# Stepwise replacements in a nanobody designed against MarR

Target, the multiple antibiotic resistance protein MarR: MKSTSDLFNEIIPLGRLIHMVNQKKDRLLNEYLSPLDITAAQFKVLCSIRCAACITPVELKKVLSVDLGALTRMLDRLVCKGWVERLPNPNDKRGVLVKLTTGGAAICEQCHQLVGQDLHQELTKNLTADEVATLEYLLKKVLP

Starting nanobody: EVQLVESGGGLVQAGGSLRLSCVASGITISTRVMAWYRQPPGNERDWVATIYKEKTVYADSVKGRFTVSRDNAKNTLYLQMNSLEPEDTATYYCWDHKSKIWGQGTLVTVSS

Modelled complex:
Amino acid sequence: MKSTSDLFNEIIPLGRLIHMVNQKKDRLLNEYLSPLDITAAQFKVLCSIRCAACITPVELKKVLSVDLGALTRMLDRLVCKGWVERLPNPNDKRGVLVKLTTGGAAICEQCHQLVGQDLHQELTKNLTADEVATLEYLLKKVLP
Amino acid sequence: EVQLVESGGGLVQAGGSLRLSCVASGITISTRVMAWYRQPPGNERDWVATIYKEKTVYADSVKGRFTVSRDNAKNTLYLQMNSLEPEDTATYYCWDHKSKIWGQGTLVTVSS
Repeated sequence: MKSTSDLFNEIIPLGRLIHMVNQKKDRLLNEYLSPLDITAAQFKVLCSIRCAACITPVELKKVLSVDLGALTRMLDRLVCKGWVERLPNPNDKRGVLVKLTTGGAAICEQCHQLVGQDLHQELTKNLTADEVATLEYLLKKVLP
Repeated sequence: EVQLVESGGGLVQAGGSLRLSCVASGITISTRVMAWYRQPPGNERDWVATIYKEKTVYADSVKGRFTVSRDNAKNTLYLQMNSLEPEDTATYYCWDHKSKIWGQGTLVTVSS
């Protein structure tokens, strides 16, 4: 891992910086979640389903910005873990909806409570409170 | 072989308190994510509380009333339940997240 001084001496395009920070976030999240036998990728899918309550795989693909085939395989694994279930879509007889099971909602909540503050603290440890607020504001400006 | 044995359940009046115990063998609970779940009559198991290292986390329905703790020397997990309500009536289970082992459960009945 490069030191902070090395990173500031290197010219890195913004898109690559965002990618590198996201990779750090996912590495930390995987580390913190490993005692719960859940990956950062699985947790993100569970959280997205929880926020929507009930959602089609196509809509979920858009939210997660992932390949539909990869999402389908992930959903299959989450169904096997007993965290996600598929239901008939009343508005499209050929489609399905996905939702969390009681167990999936419980594991999602446990993960959120156990790791959320640790992740936030580690990601922001080299930032002042003002810098955190500015970073959050600027990232939100970029999203639209 | 991992075994979890719950005890301490019983009949208690609303507003009362009860402490549940879960004695573990085959694991060292100090290194594990350990949890309490409960199953109300006719319902699915609901998450109650989880402990990992120094962190304790709780379902909203029990925050401020229930406390999970452990005694590492006795390899025992505890659930202190205060200000009990009839809605807390359930069979309470101890859970080791890694082994995916449940205890046999202990029944708590809260009378109004």

The site on MarR was mostly helical, combining Pro35, Leu36 and the loop residue Asp37 with a stretch from Thr102 to Asp118. The nanobody met it with all three complementarity-determining regions (CDRs) and part of its framework. Nanobody Tyr37 and Thr50 hydrogen-bonded to MarR Gln110, nanobody Glu44 bonded to MarR Thr102, and nanobody Trp47 lay against MarR Ala106, Glu109 and Gln110. Numbering is sequential along each chain and follows no antibody scheme.

Every structure and binding outcome described here was computed rather than measured. Each step made one replacement in the nanobody and was compared with the baseline, the best design up to that point.

1. Lys55→Arg changed a CDR2 lysine that lay against MarR Leu114, hydrogen-bonded to its backbone and formed a salt bridge with MarR Asp118. Predicted binding was reduced. Arginine kept both polar interactions but lost the packing, so its broader tip may have fitted less well despite carrying the same charge.

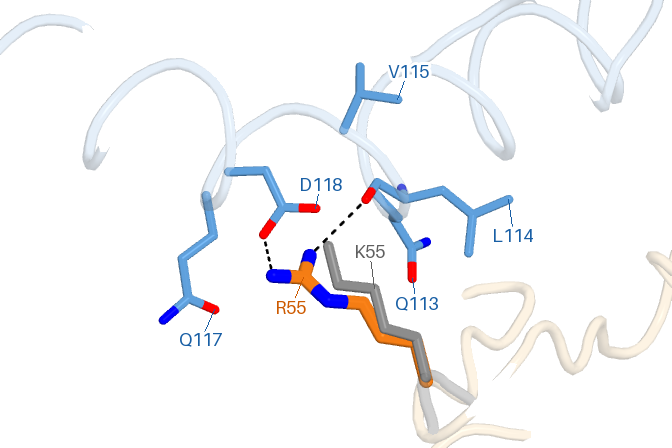
Lys55→Arg near MarR Leu114 and Asp118, with the old side chain gray, the new one orange and target residues blue. Only one of the repeated predictions is pictured each time, with dashes for its possible hydrogen bonds; the text follows the consensus of the predictions, so the two can differ.

2. Tyr52→Arg replaced a CDR2 ring that rested on MarR Pro35. The variant scored far below the baseline and could not be placed reliably on the target. Proline offers a nonpolar surface, probably a poor partner for a charged group.

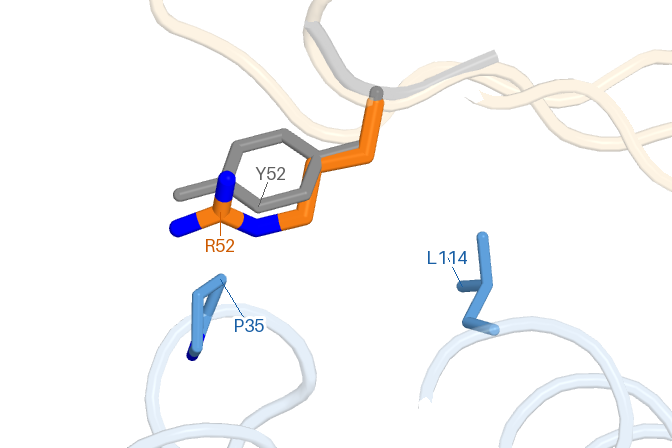
Tyr52→Arg laid onto the earlier pose, beside MarR Pro35 and Leu114.

3. Lys100→Tyr exchanged the CDR3 lysine that formed a salt bridge with MarR Asp37. Predicted binding was greatly reduced. No dependable complex emerged, leaving the loss of charge and the arrival of a rigid ring as possible causes.

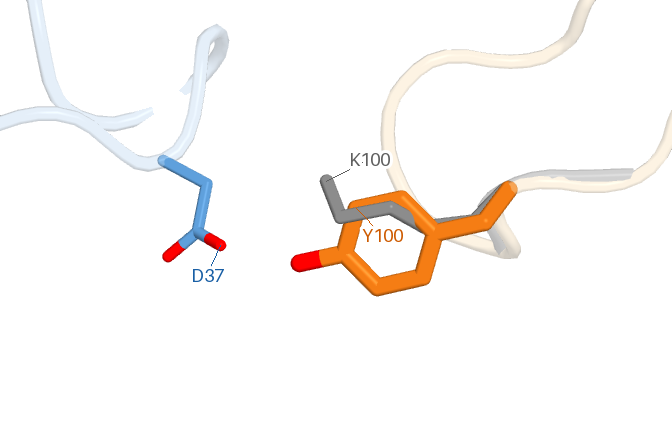
Lys100→Tyr superimposed on the earlier pose, with MarR Asp37.

4. Lys100→Arg put a different positive group in place of the same partner of MarR Asp37. This design came out about level in the prediction and was not kept. Arginine made no salt bridge and only grazed MarR Lys81 and Trp83. Positive charge or flexibility may therefore have mattered more here than the specific pairing.

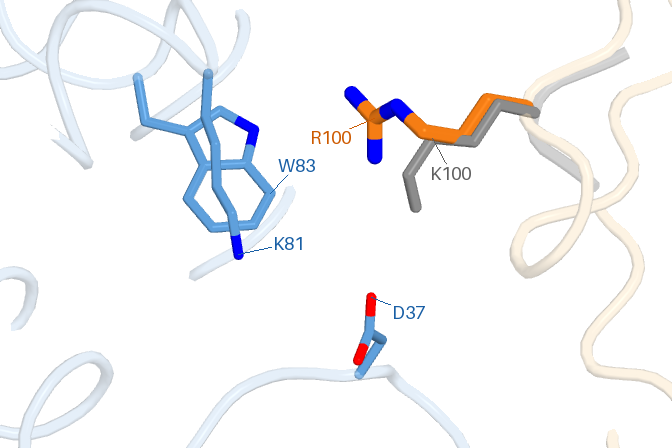
Lys100→Arg with MarR Asp37, Lys81 and Trp83.

5. Val33→Leu lengthened a CDR1 side chain that touched MarR Pro35 and Leu36. The variant fell far behind in the prediction. Leucine retained only the Leu36 contact, which suggests that a larger residue could not settle against the proline.

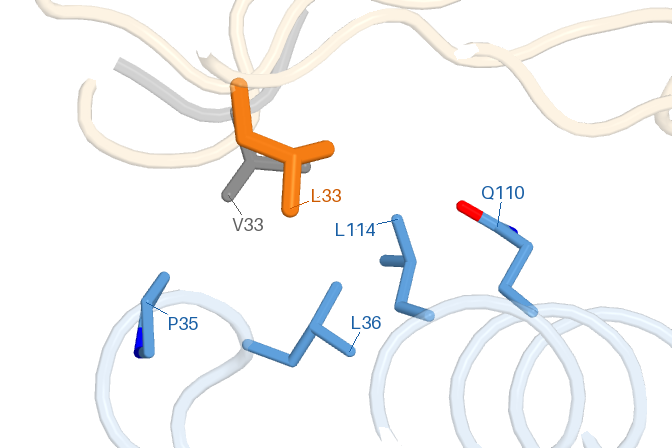
Val33→Leu among MarR Pro35, Leu36, Gln110 and Leu114.

6. Val57→Ile added one carbon to a CDR2 residue in contact with MarR Gln113 and Leu114. Predicted binding was improved, and this design became the baseline. Isoleucine kept both contacts and also reached MarR Gln110, probably filling a small gap along the helix. The salt bridge from nanobody Lys100 to MarR Asp37 disappeared, another sign that it was dispensable.

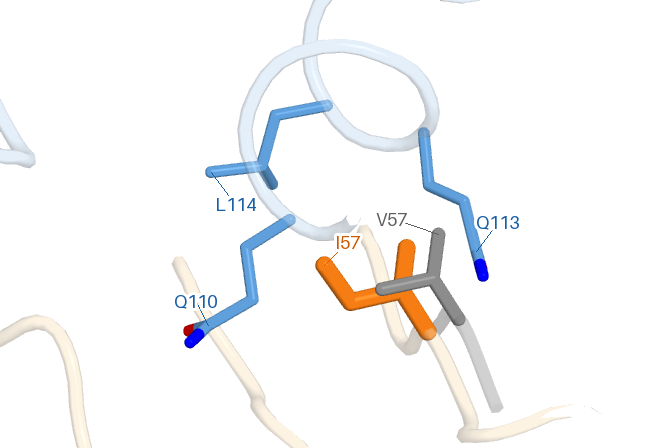
Val57→Ile beside MarR Gln110, Gln113 and Leu114.

7. His97→Tyr altered a CDR3 residue that, in the new baseline, touched MarR Leu36 and hydrogen-bonded to its backbone. The design scored below the baseline. Tyrosine still touched Leu36 but bonded to MarR Gln110 instead, and nanobody Lys100 regained its salt bridge. The longer ring may have suited this space less well, despite those added interactions.

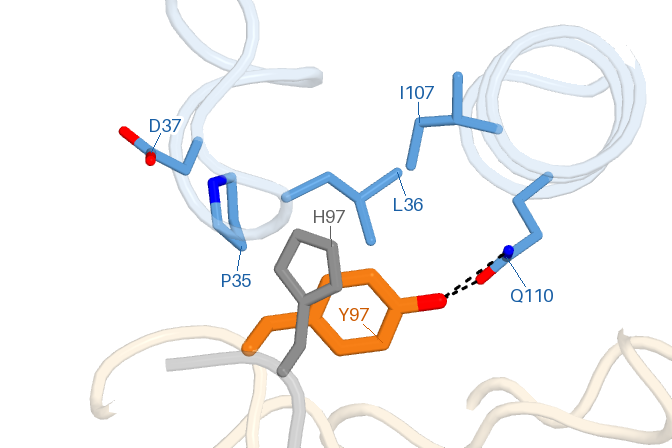
His97→Tyr near MarR Leu36, Asp37 and Gln110.

8. Lys55→Asp reversed the charge of the residue that engaged MarR Leu114 and Asp118. Predicted binding was sharply reduced, and the arrangement of the two proteins became uncertain. Aspartate was probably too short to reproduce the lysine's contacts, and Asp118 would be expected to repel it.

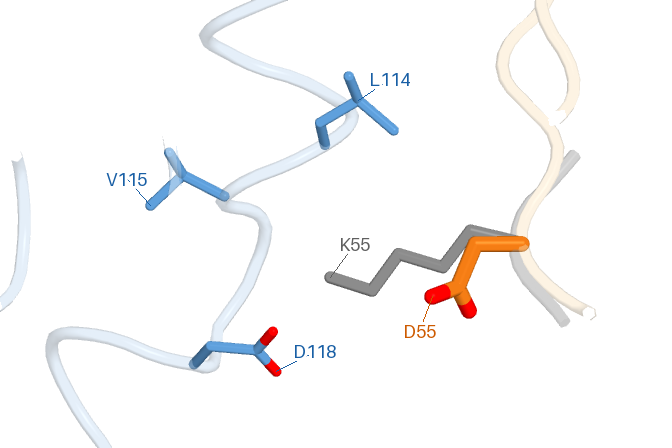
Lys55→Asp laid onto the earlier pose, near MarR Leu114, Val115 and Asp118.

9. Ile57→Arg introduced a long, charged side chain where isoleucine met MarR Gln110, Gln113 and Leu114. It scored far below the baseline. There was no trustworthy pose to inspect, but arginine plausibly needed more room than the helix surface allowed.

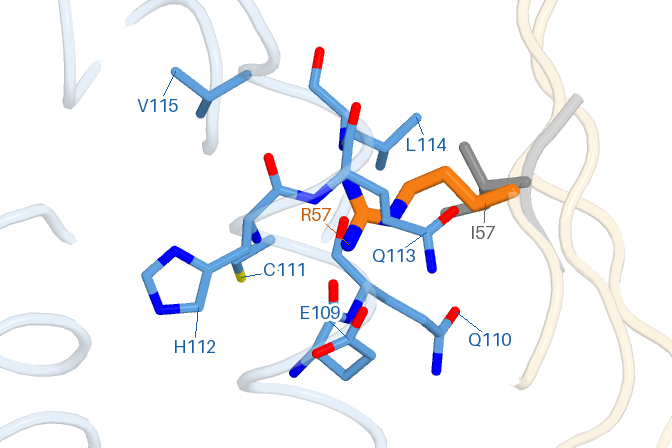
Ile57→Arg superimposed on the earlier pose, along MarR Glu109 to Val115.

10. Ile57→Trp offered a large aromatic ring in place of the same three isoleucine contacts. This variant also came out far behind in the prediction, with no reliable placement. Since tryptophan is uncharged, excess bulk is the simplest explanation covering both it and arginine.

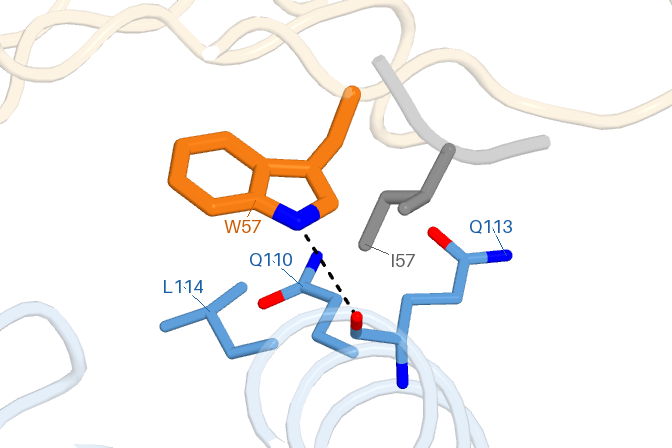
Ile57→Trp with MarR Gln110, Gln113 and Leu114.

11. Lys55→Arg was repeated on the baseline carrying Ile57, where lysine still engaged MarR Leu114 and Asp118. Predicted binding was again reduced. This time arginine preserved all the lysine's interactions and added a hydrogen bond to the backbone of MarR Gln113. The contacts did not explain the result, and lost packing could not be the general reason for the preference for lysine.

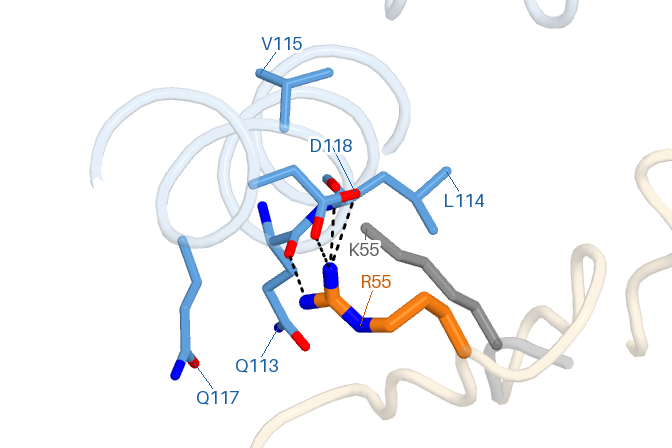
Lys55→Arg beside MarR Gln113, Leu114 and Asp118.

12. Tyr52→Met swapped the ring on MarR Pro35 for a flexible, nonpolar chain. Predicted binding was essentially unchanged, and tyrosine stayed. Methionine touched both Pro35 and Leu114 of MarR. Meanwhile, MarR Gln113 lost its bond to the backbone of nanobody Tyr58 but gained contact with nanobody Trp47 and hydrogen bonds to nanobody Asp60 and Lys63. Covering the proline apparently did not require an aromatic ring.

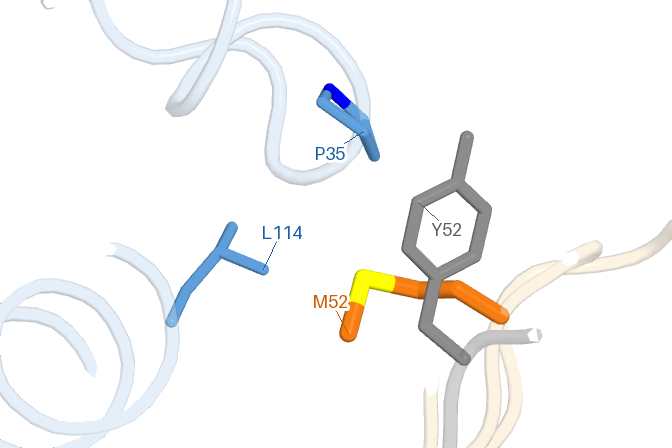
Tyr52→Met near MarR Pro35 and Leu114.

13. Tyr52→Trp enlarged the ring resting on MarR Pro35. The variant scored about the same as the baseline and was not carried forward. Tryptophan made the same contact, consistent with a position that accepted nonpolar surfaces of several shapes.

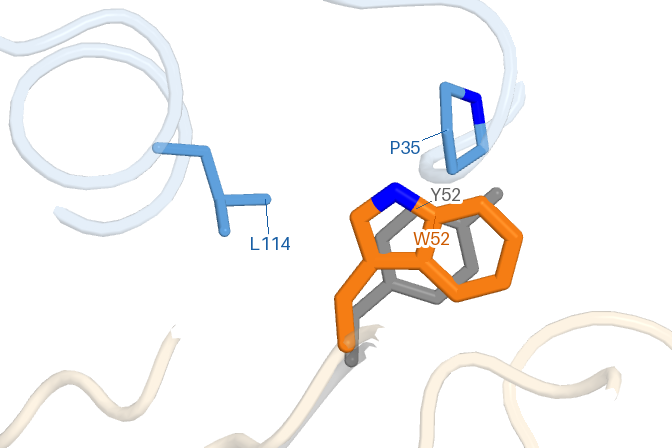
Tyr52→Trp near MarR Pro35 and Leu114.

14. Tyr58→Glu changed a CDR2 residue whose backbone hydrogen-bonded to MarR Gln113. The design came out behind in the prediction. That bond survived, but neighbouring Ile57 lost contact with MarR Leu114. The tyrosine side chain may have helped to position this part of the nanobody.

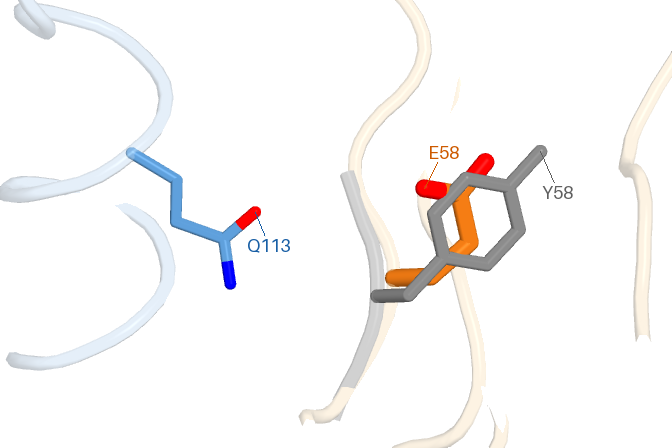
Tyr58→Glu with MarR Gln113.

15. Val33→Ala shortened the CDR1 residue that, in this baseline, touched only MarR Pro35. Predicted binding was improved, and the replacement was kept. Alanine still met Pro35, while nanobody Tyr52 gained contact with MarR Leu114 and nanobody Lys100 recovered its salt bridge with MarR Asp37. Nanobody His97 moved its hydrogen bond from the backbone of MarR Leu36 to MarR Gln110. The smaller side chain probably let the surrounding loops settle more favorably.

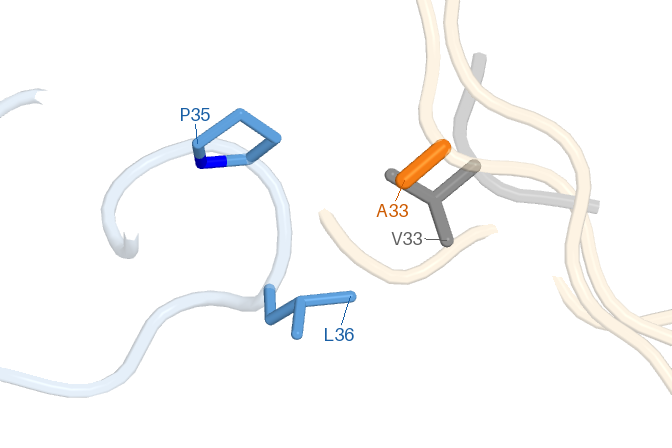
Val33→Ala beside MarR Pro35 and Leu36.

The best design carried Val33→Ala/Val57→Ile. It scored far above the starting nanobody, and its interface was predicted with confidence.

Final sequence: EVQLVESGGGLVQAGGSLRLSCVASGITISTRAMAWYRQPPGNERDWVATIYKEKTIYADSVKGRFTVSRDNAKNTLYLQMNSLEPEDTATYYCWDHKSKIWGQGTLVTVSS

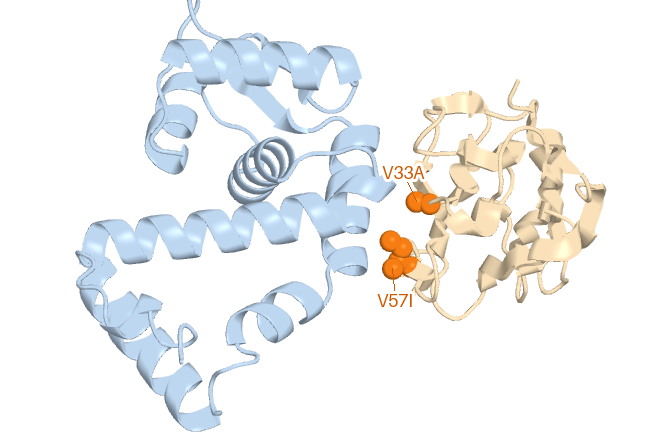
The final complex, with MarR pale blue, the nanobody pale orange and the Val33→Ala/Val57→Ile side chains as orange spheres.

Against this site, the predictions favored closely matched side-chain size. Nanobody position 33 did best with a small alanine against MarR Pro35, and position 57 with a medium, branched isoleucine against MarR Gln110, Gln113 and Leu114. Lysine was preferred at 55, facing MarR Leu114 and Asp118, even over arginine. Position 52 accepted tyrosine, methionine or tryptophan, and position 100 either lysine or arginine. Histidine was favored over tyrosine at 97, and tyrosine over glutamate at 58. Nanobody Tyr37, Glu44, Trp47 and Thr50 made the same contacts in the final model as at the start, but were never varied.

The replacements most strongly disfavored in the predictions were added bulk at 33, very large residues at 57, arginine at 52, aspartate at 55 and tyrosine at 100. Extra hydrogen bonds alone were no assurance of better predicted binding.